Nanobody variants against a Bacteroidota DNA repair protein

The target is a DNA repair protein from Bacteroidota: MTYKIPTQVTEVKMVYYNKVKAADRPQVKSSFDAYEILAANWDEGTINLYEEFFILLLDRASRVMGRYPVSQGGVAGTVVDAKIIFAAALKCRASSLILAHNHPSGQLRASQADIALTNKLVKAGELLDILVLDHLILSPEGGYLSFADEGMI

The starting nanobody, numbered sequentially rather than by an antibody scheme, is: EVQLVESGGGVVQPGGSLRLSCAASGFTFSLSPMYWYRQAAGIERELIASINVDGRAHYVDSVKGRFTISRDNSENTMYLQMNSLRAEDTGLYYCAAVPYLDGQPAYRNQKMYWGQGTLVTVSS

Every structure and binding outcome here is computed from a model, not measured.

My guess is that Y107→S with Q110→L, both in CDR3, greatly weakens predicted binding. Y107 lies against target V28 through S31, I98, L133 and D134, and hydrogen-bonds to D134, whereas Q110 only grazes the target. The variant cannot be placed reliably. Serine probably fails to fill the space of the aromatic ring, though the two mutations are not tested apart. The starting design stays.

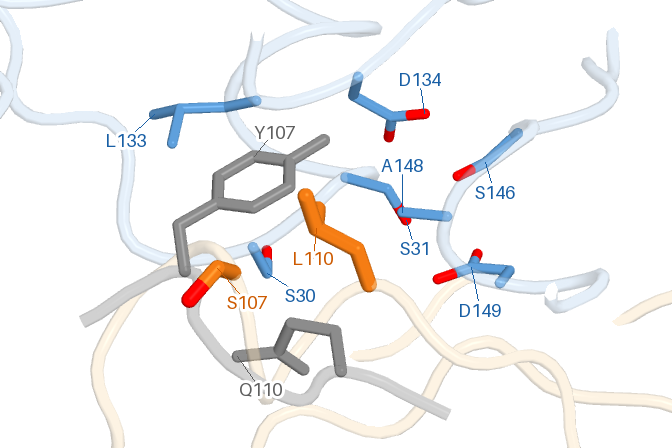
Y107→S and Q110→L near target S30, S31, L133, D134 and D149, with old side chains gray, new ones orange and target residues blue. Here and below, any dashes link polar atoms that lie close in one sampled model; some don't hold up in repeat predictions, and the text doesn't count them.

Checked in silico, S50→W in CDR2 with M112→K in CDR3 looks like an upgrade. S50 touches only target F32, while the larger tryptophan also reaches target Y35, G143 and Y144. K112 keeps methionine's packing and backbone hydrogen bond with target D149, and its positive charge adds a salt bridge to E150. Either gain could outweigh the hydrogen bond lost between binder N52 and target E36. Both mutations carry forward.

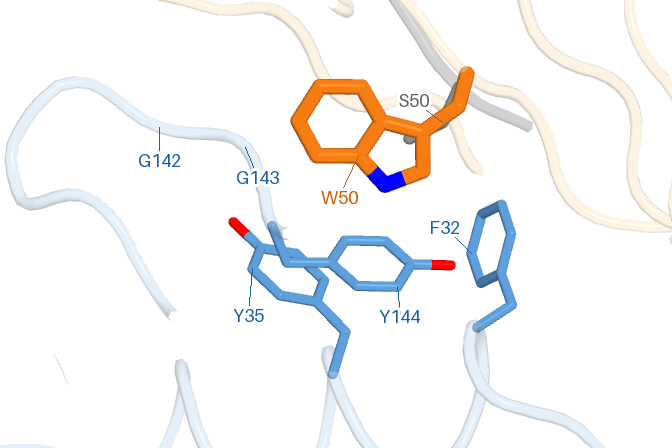
S50→W beside target F32, Y35, G143 and Y144.

Judged against the best design so far, the variant with A57→T in CDR2 and K112→M has a far looser predicted hold. A57 has no stable contact with the target, and methionine cannot form lysine's salt bridge to target E150. That loss may contribute, but no dependable binding position emerges to show it. Neither mutation is kept.

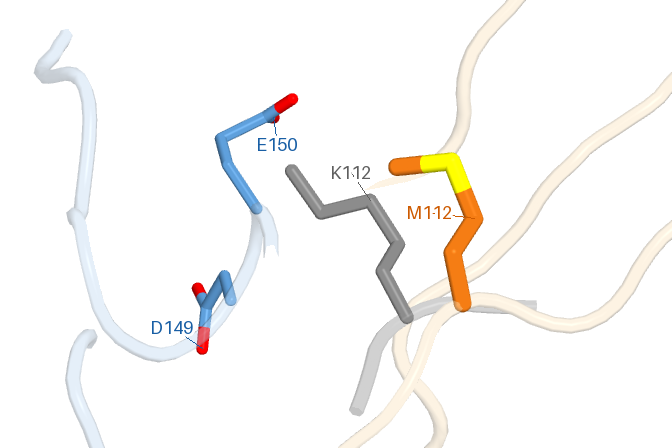
K112→M beside target D149 and E150.

The variant pairing A106→S in CDR3 with K112→M is expected to lose much of its affinity. A106 has no lasting contact to give up, while the charge facing target E150 is again removed. The model finds no convincing fit, and the blame cannot be divided between the mutations. Both are dropped.

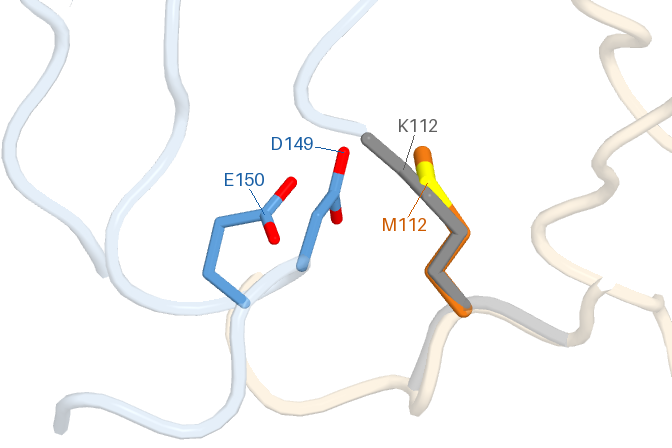
K112→M near target D149 and E150, overlaid on the earlier design's pose.

My prediction is that A57→T with A106→S sharply weakens binding. This time K112 remains, yet the complex is still uncertain, so losing lysine need not be what hurt the previous two designs. Neither alanine steadily touches the target, and the contacts do not explain the result. The best design so far is unchanged.

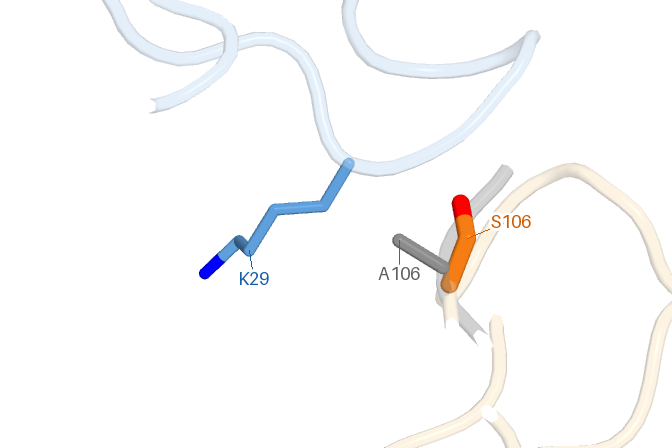
A106→S near target K29, overlaid on the earlier design's pose.

In the model, P99→V in CDR3 with K112→M looks like an improvement. Neither proline nor valine at 99 makes a stable target contact. M112 rests against target D149 without the backbone hydrogen bond or the E150 salt bridge, and binder Y107 loses its contact with target V28. Replacing a rigid proline may let CDR3 settle differently, but that is an inference, and the mutation is not tested alone. Evidently the salt bridge is dispensable here. Both mutations carry forward.

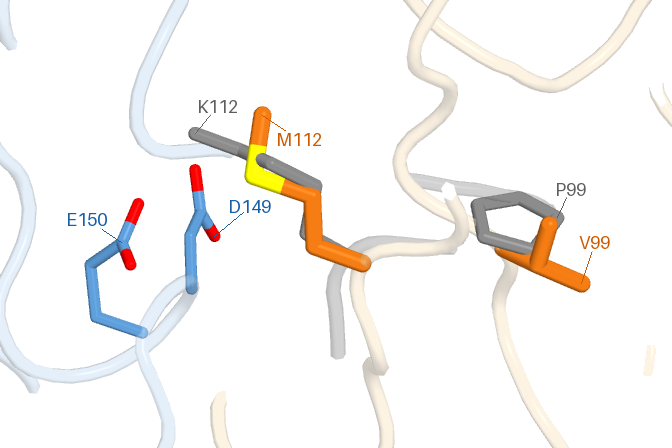
K112→M and P99→V, shown with target D149 and E150.

Compared with this new best design, the A57→T and A106→S variant has a much looser modelled grip. A106 now brushes target K29, and A57 still has no steady partner. As before, the pair leaves the nanobody without a credible placement, for reasons these sparse contacts do not reveal. It is set aside.

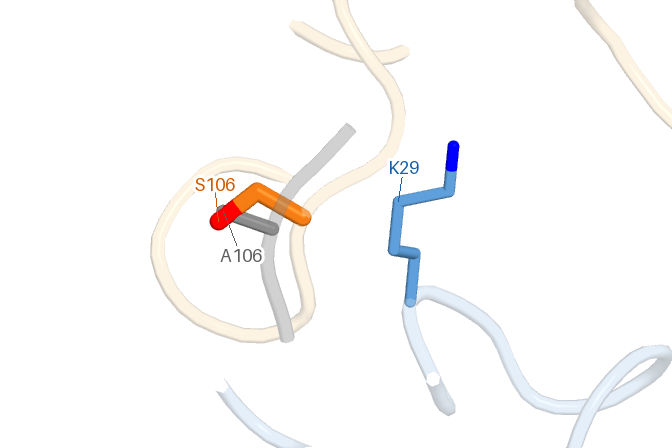
A106→S beside target K29.

The variant with Y100→K and M112→T, both in CDR3, is predicted to lose a great deal of affinity. Y100 skims target K29 and S30, and M112 leans on target D149. A lysine near K29 could be repelled, and threonine has less reach than methionine, but there is no trustworthy structure to confirm either idea. Neither is retained.

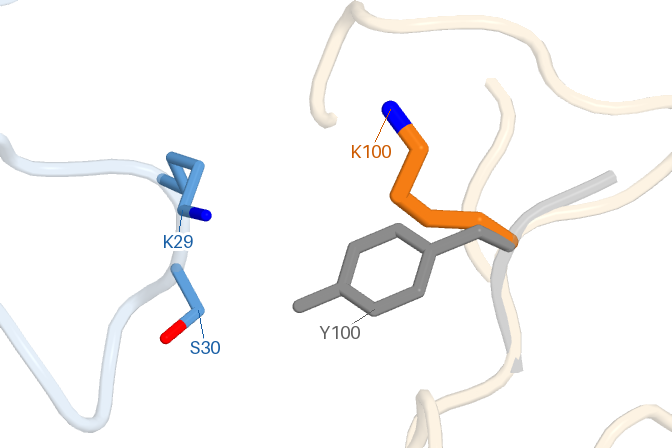
Y100→K near target K29 and S30, overlaid on the earlier design's pose.

I expect that W50→S with A57→T weakens binding severely. It removes the broad ring that covers target F32, Y35, G143 and Y144, and alters a residue with no steady contact. Lost packing is a tempting explanation, but the variant's position is unresolved, and the pair cannot show that tryptophan is required. The best design so far stands.

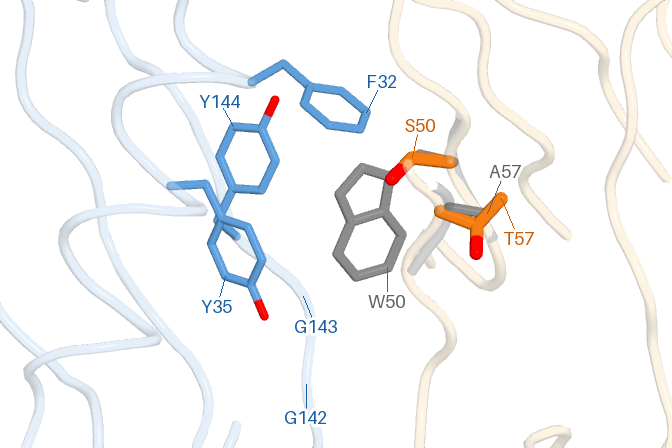
W50→S and A57→T near target F32, Y35, G143 and Y144, overlaid on the earlier design's pose.

Checked computationally, N52→D in CDR2 with R108→K in CDR3 looks like a major downgrade. N52 sits against target F32, while R108 hydrogen-bonds to the backbone of target V132 and touches L133 and I153. The new contacts cannot be assigned. Aspartate may be unwelcome near the target's acidic D33 and E36, and lysine keeps arginine's charge without its flat, hydrogen-bonding guanidinium group. Both are discarded.

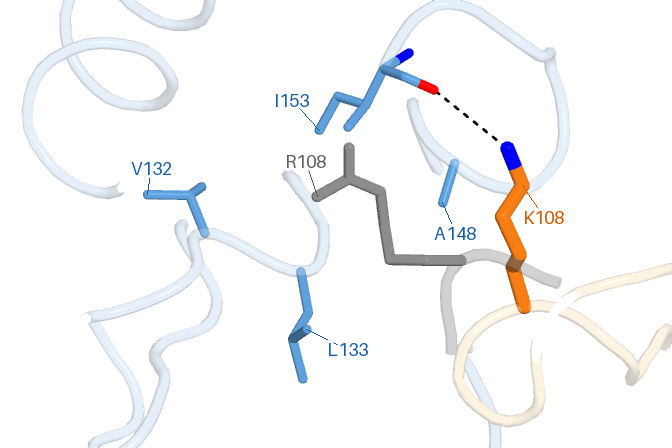
R108→K beside target V132, L133 and I153.

Against the best design so far, the variant with binder Y35→D in CDR1 and Y107→T has a far weaker computed hold. Binder Y35 touches and hydrogen-bonds to target Y144. Y107 spans target K29 through S31, I98, L133, D134 and A148, bonding to D134 and the S31 backbone. No reliable complex results, and neither mutation stays. Threonine, like serine earlier, is plausibly too small for position 107.

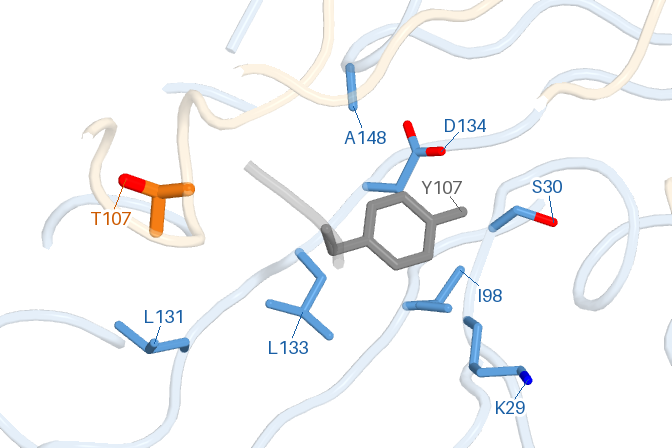
Y107→T among target K29, S30, I98, L133 and D134, overlaid on the earlier design's pose.

The variant with H58→V in CDR2 and R108→N is expected to suffer a large drop in affinity. H58 lies against target F32, Y35 and E36 and hydrogen-bonds to E36, which a valine side chain cannot do. Asparagine is neutral and may be too short to reach target V132 as arginine does. With no settled placement, either could be responsible, and both are left behind.

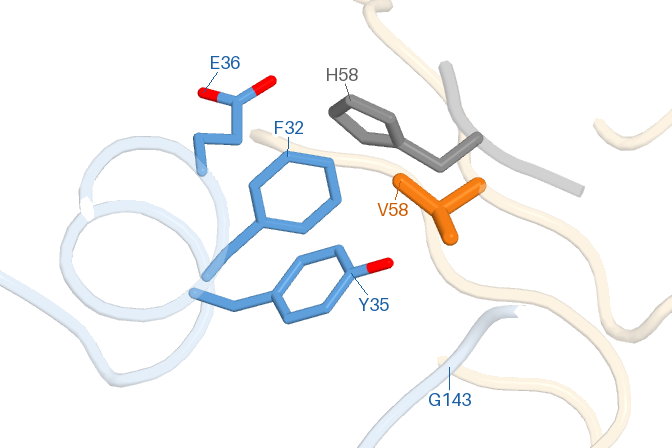
H58→V beside target F32, Y35 and E36.

My guess is that H58→Y with M112→N greatly reduces predicted binding. Tyrosine keeps a ring at 58 but may be too bulky beside target F32, Y35 and E36. Asparagine shortens the side chain that rests on target D149 and makes it polar. The modelled complex is too uncertain to test these ideas, and the design is not kept.

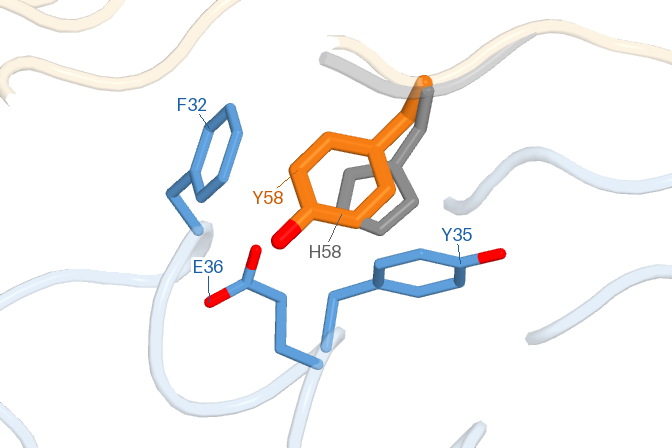
H58→Y near target F32, Y35 and E36, overlaid on the earlier design's pose.

Modelled together, W50→S, A57→T and A106→N look like an upgrade. S50 retains only the contact with target F32, T57 grazes that same ring, and N106 brushes target K29 as alanine did. Binder L47 now meets target Y144, binder N52 hydrogen-bonds to target D33, and binder R56 leans on F32. Meanwhile binder Y35 lets go of Y144, and binder E44 loses its salt bridge to target R109.

W50→S with A57→T fared far worse on the same parent, so A106→N makes the difference in this combination. Its faint contact does not explain why, and an effect on loop shape is only a possibility. All three mutations carry forward.

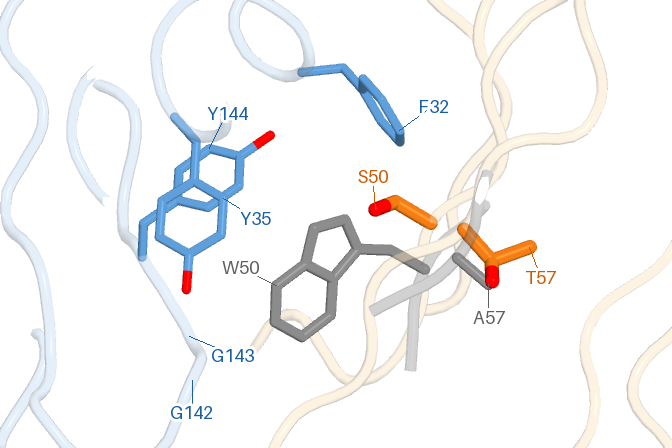
W50→S and A57→T beside target F32, Y35, G143 and Y144.

Judged against this new best design, the variant with P33→G in CDR1 and R108→Y has a far looser predicted hold. P33 only skims target S30, but R108 now hydrogen-bonds to target S62 and S96 and lies along L131 and L133. A stiff tyrosine may not reproduce that reach, and glycine may loosen CDR1. The variant has no well-defined position and is dropped.

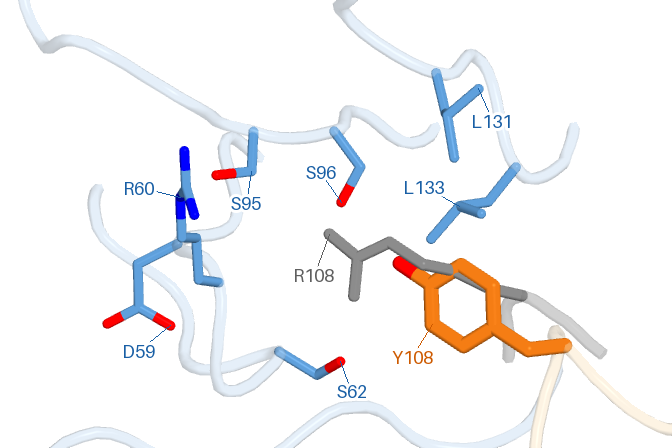
R108→Y among target S62, S96, L131 and L133.

The variant with P33→G, R56→F and N106→Q is predicted to lose affinity heavily. In CDR2, R56 both rests on target F32 and forms a salt bridge with E36, and phenylalanine could supply only the packing. The other two positions touch the target lightly but might shape their loops. Without a dependable structure the cause stays open, and none of the three is kept.

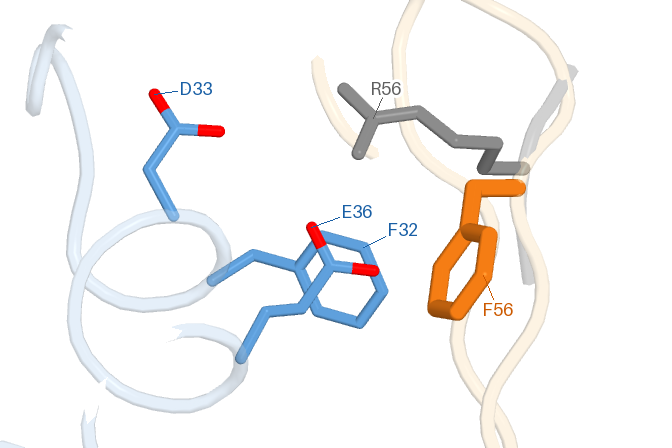
R56→F beside target F32, D33 and E36.

I predict that P33→T, with D102→G and Q104→E in CDR3, leaves binding about unchanged. T33 settles against target F32, while positions 102 and 104 have no stable contact before or after. Binder H58 trades its packing against target F32 and E36 for contact and a hydrogen bond with the G142 backbone, and binder R108 loses its bond to target S62. Gains and losses may cancel, and the mutations are not adopted.

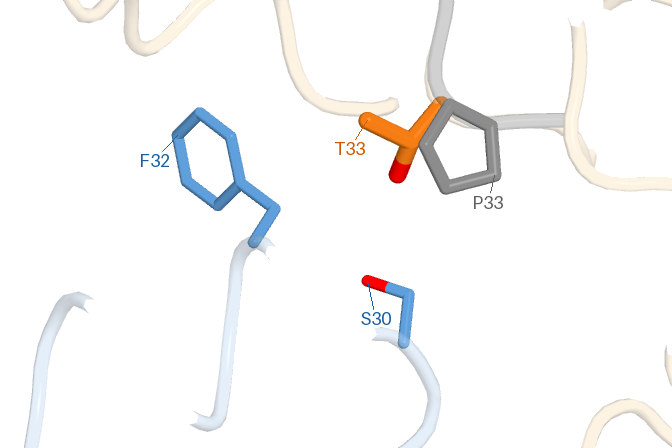
P33→T beside target S30 and F32.

The best design overall differs from the start by A57→T, P99→V and A106→N, and is predicted to bind far better, with a confidently modelled interface: EVQLVESGGGVVQPGGSLRLSCAASGFTFSLSPMYWYRQAAGIERELIASINVDGRTHYVDSVKGRFTISRDNSENTMYLQMNSLRAEDTGLYYCAAVVYLDGQPNYRNQKMYWGQGTLVTVSS

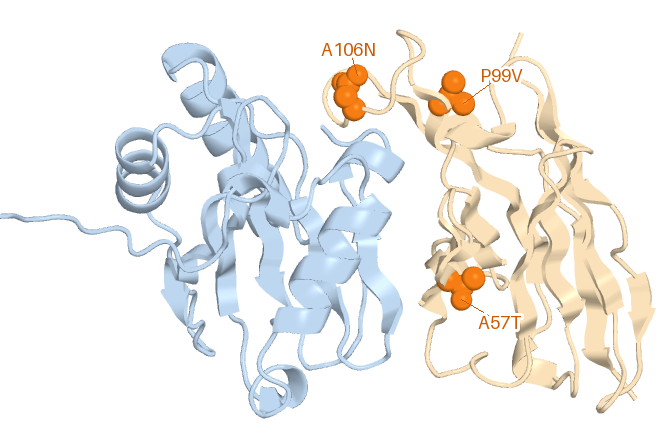
The whole final complex, with the target pale blue, the binder pale orange and side chains that differ from the start as orange spheres.

The predictions favor a binder that surrounds target F32 with CDR2 side chains while satisfying the acids beside it. Binder S50, N52, R56 and H58 all meet that ring, with a neutral amide at 52 bonding to target D33 and a positive charge at 56 pairing with E36. In CDR3, they favor tyrosine at 107, for broad packing and hydrogen bonds to target S31 and D134, and a long arginine at 108 that crosses target L131 and L133 to reach S62 and S96. Binder M112 rests on target D149, and framework R45, L47, V60 and D61 meet target E150, Y144, G142 and E141, respectively.

Residues with little contact matter too. The favored combination has valine at 99 and asparagine at 106, and with that asparagine it accommodates threonine at 57 and a small serine at 50. The predictions disfavor designs with small residues at 107, serine at 106, aspartate at binder 35 or 52, glycine at 33, lysine at 100, short polar residues at 112, or replacements for R56, H58 and R108. Each of these appears only alongside other mutations, so they are cautions rather than isolated effects.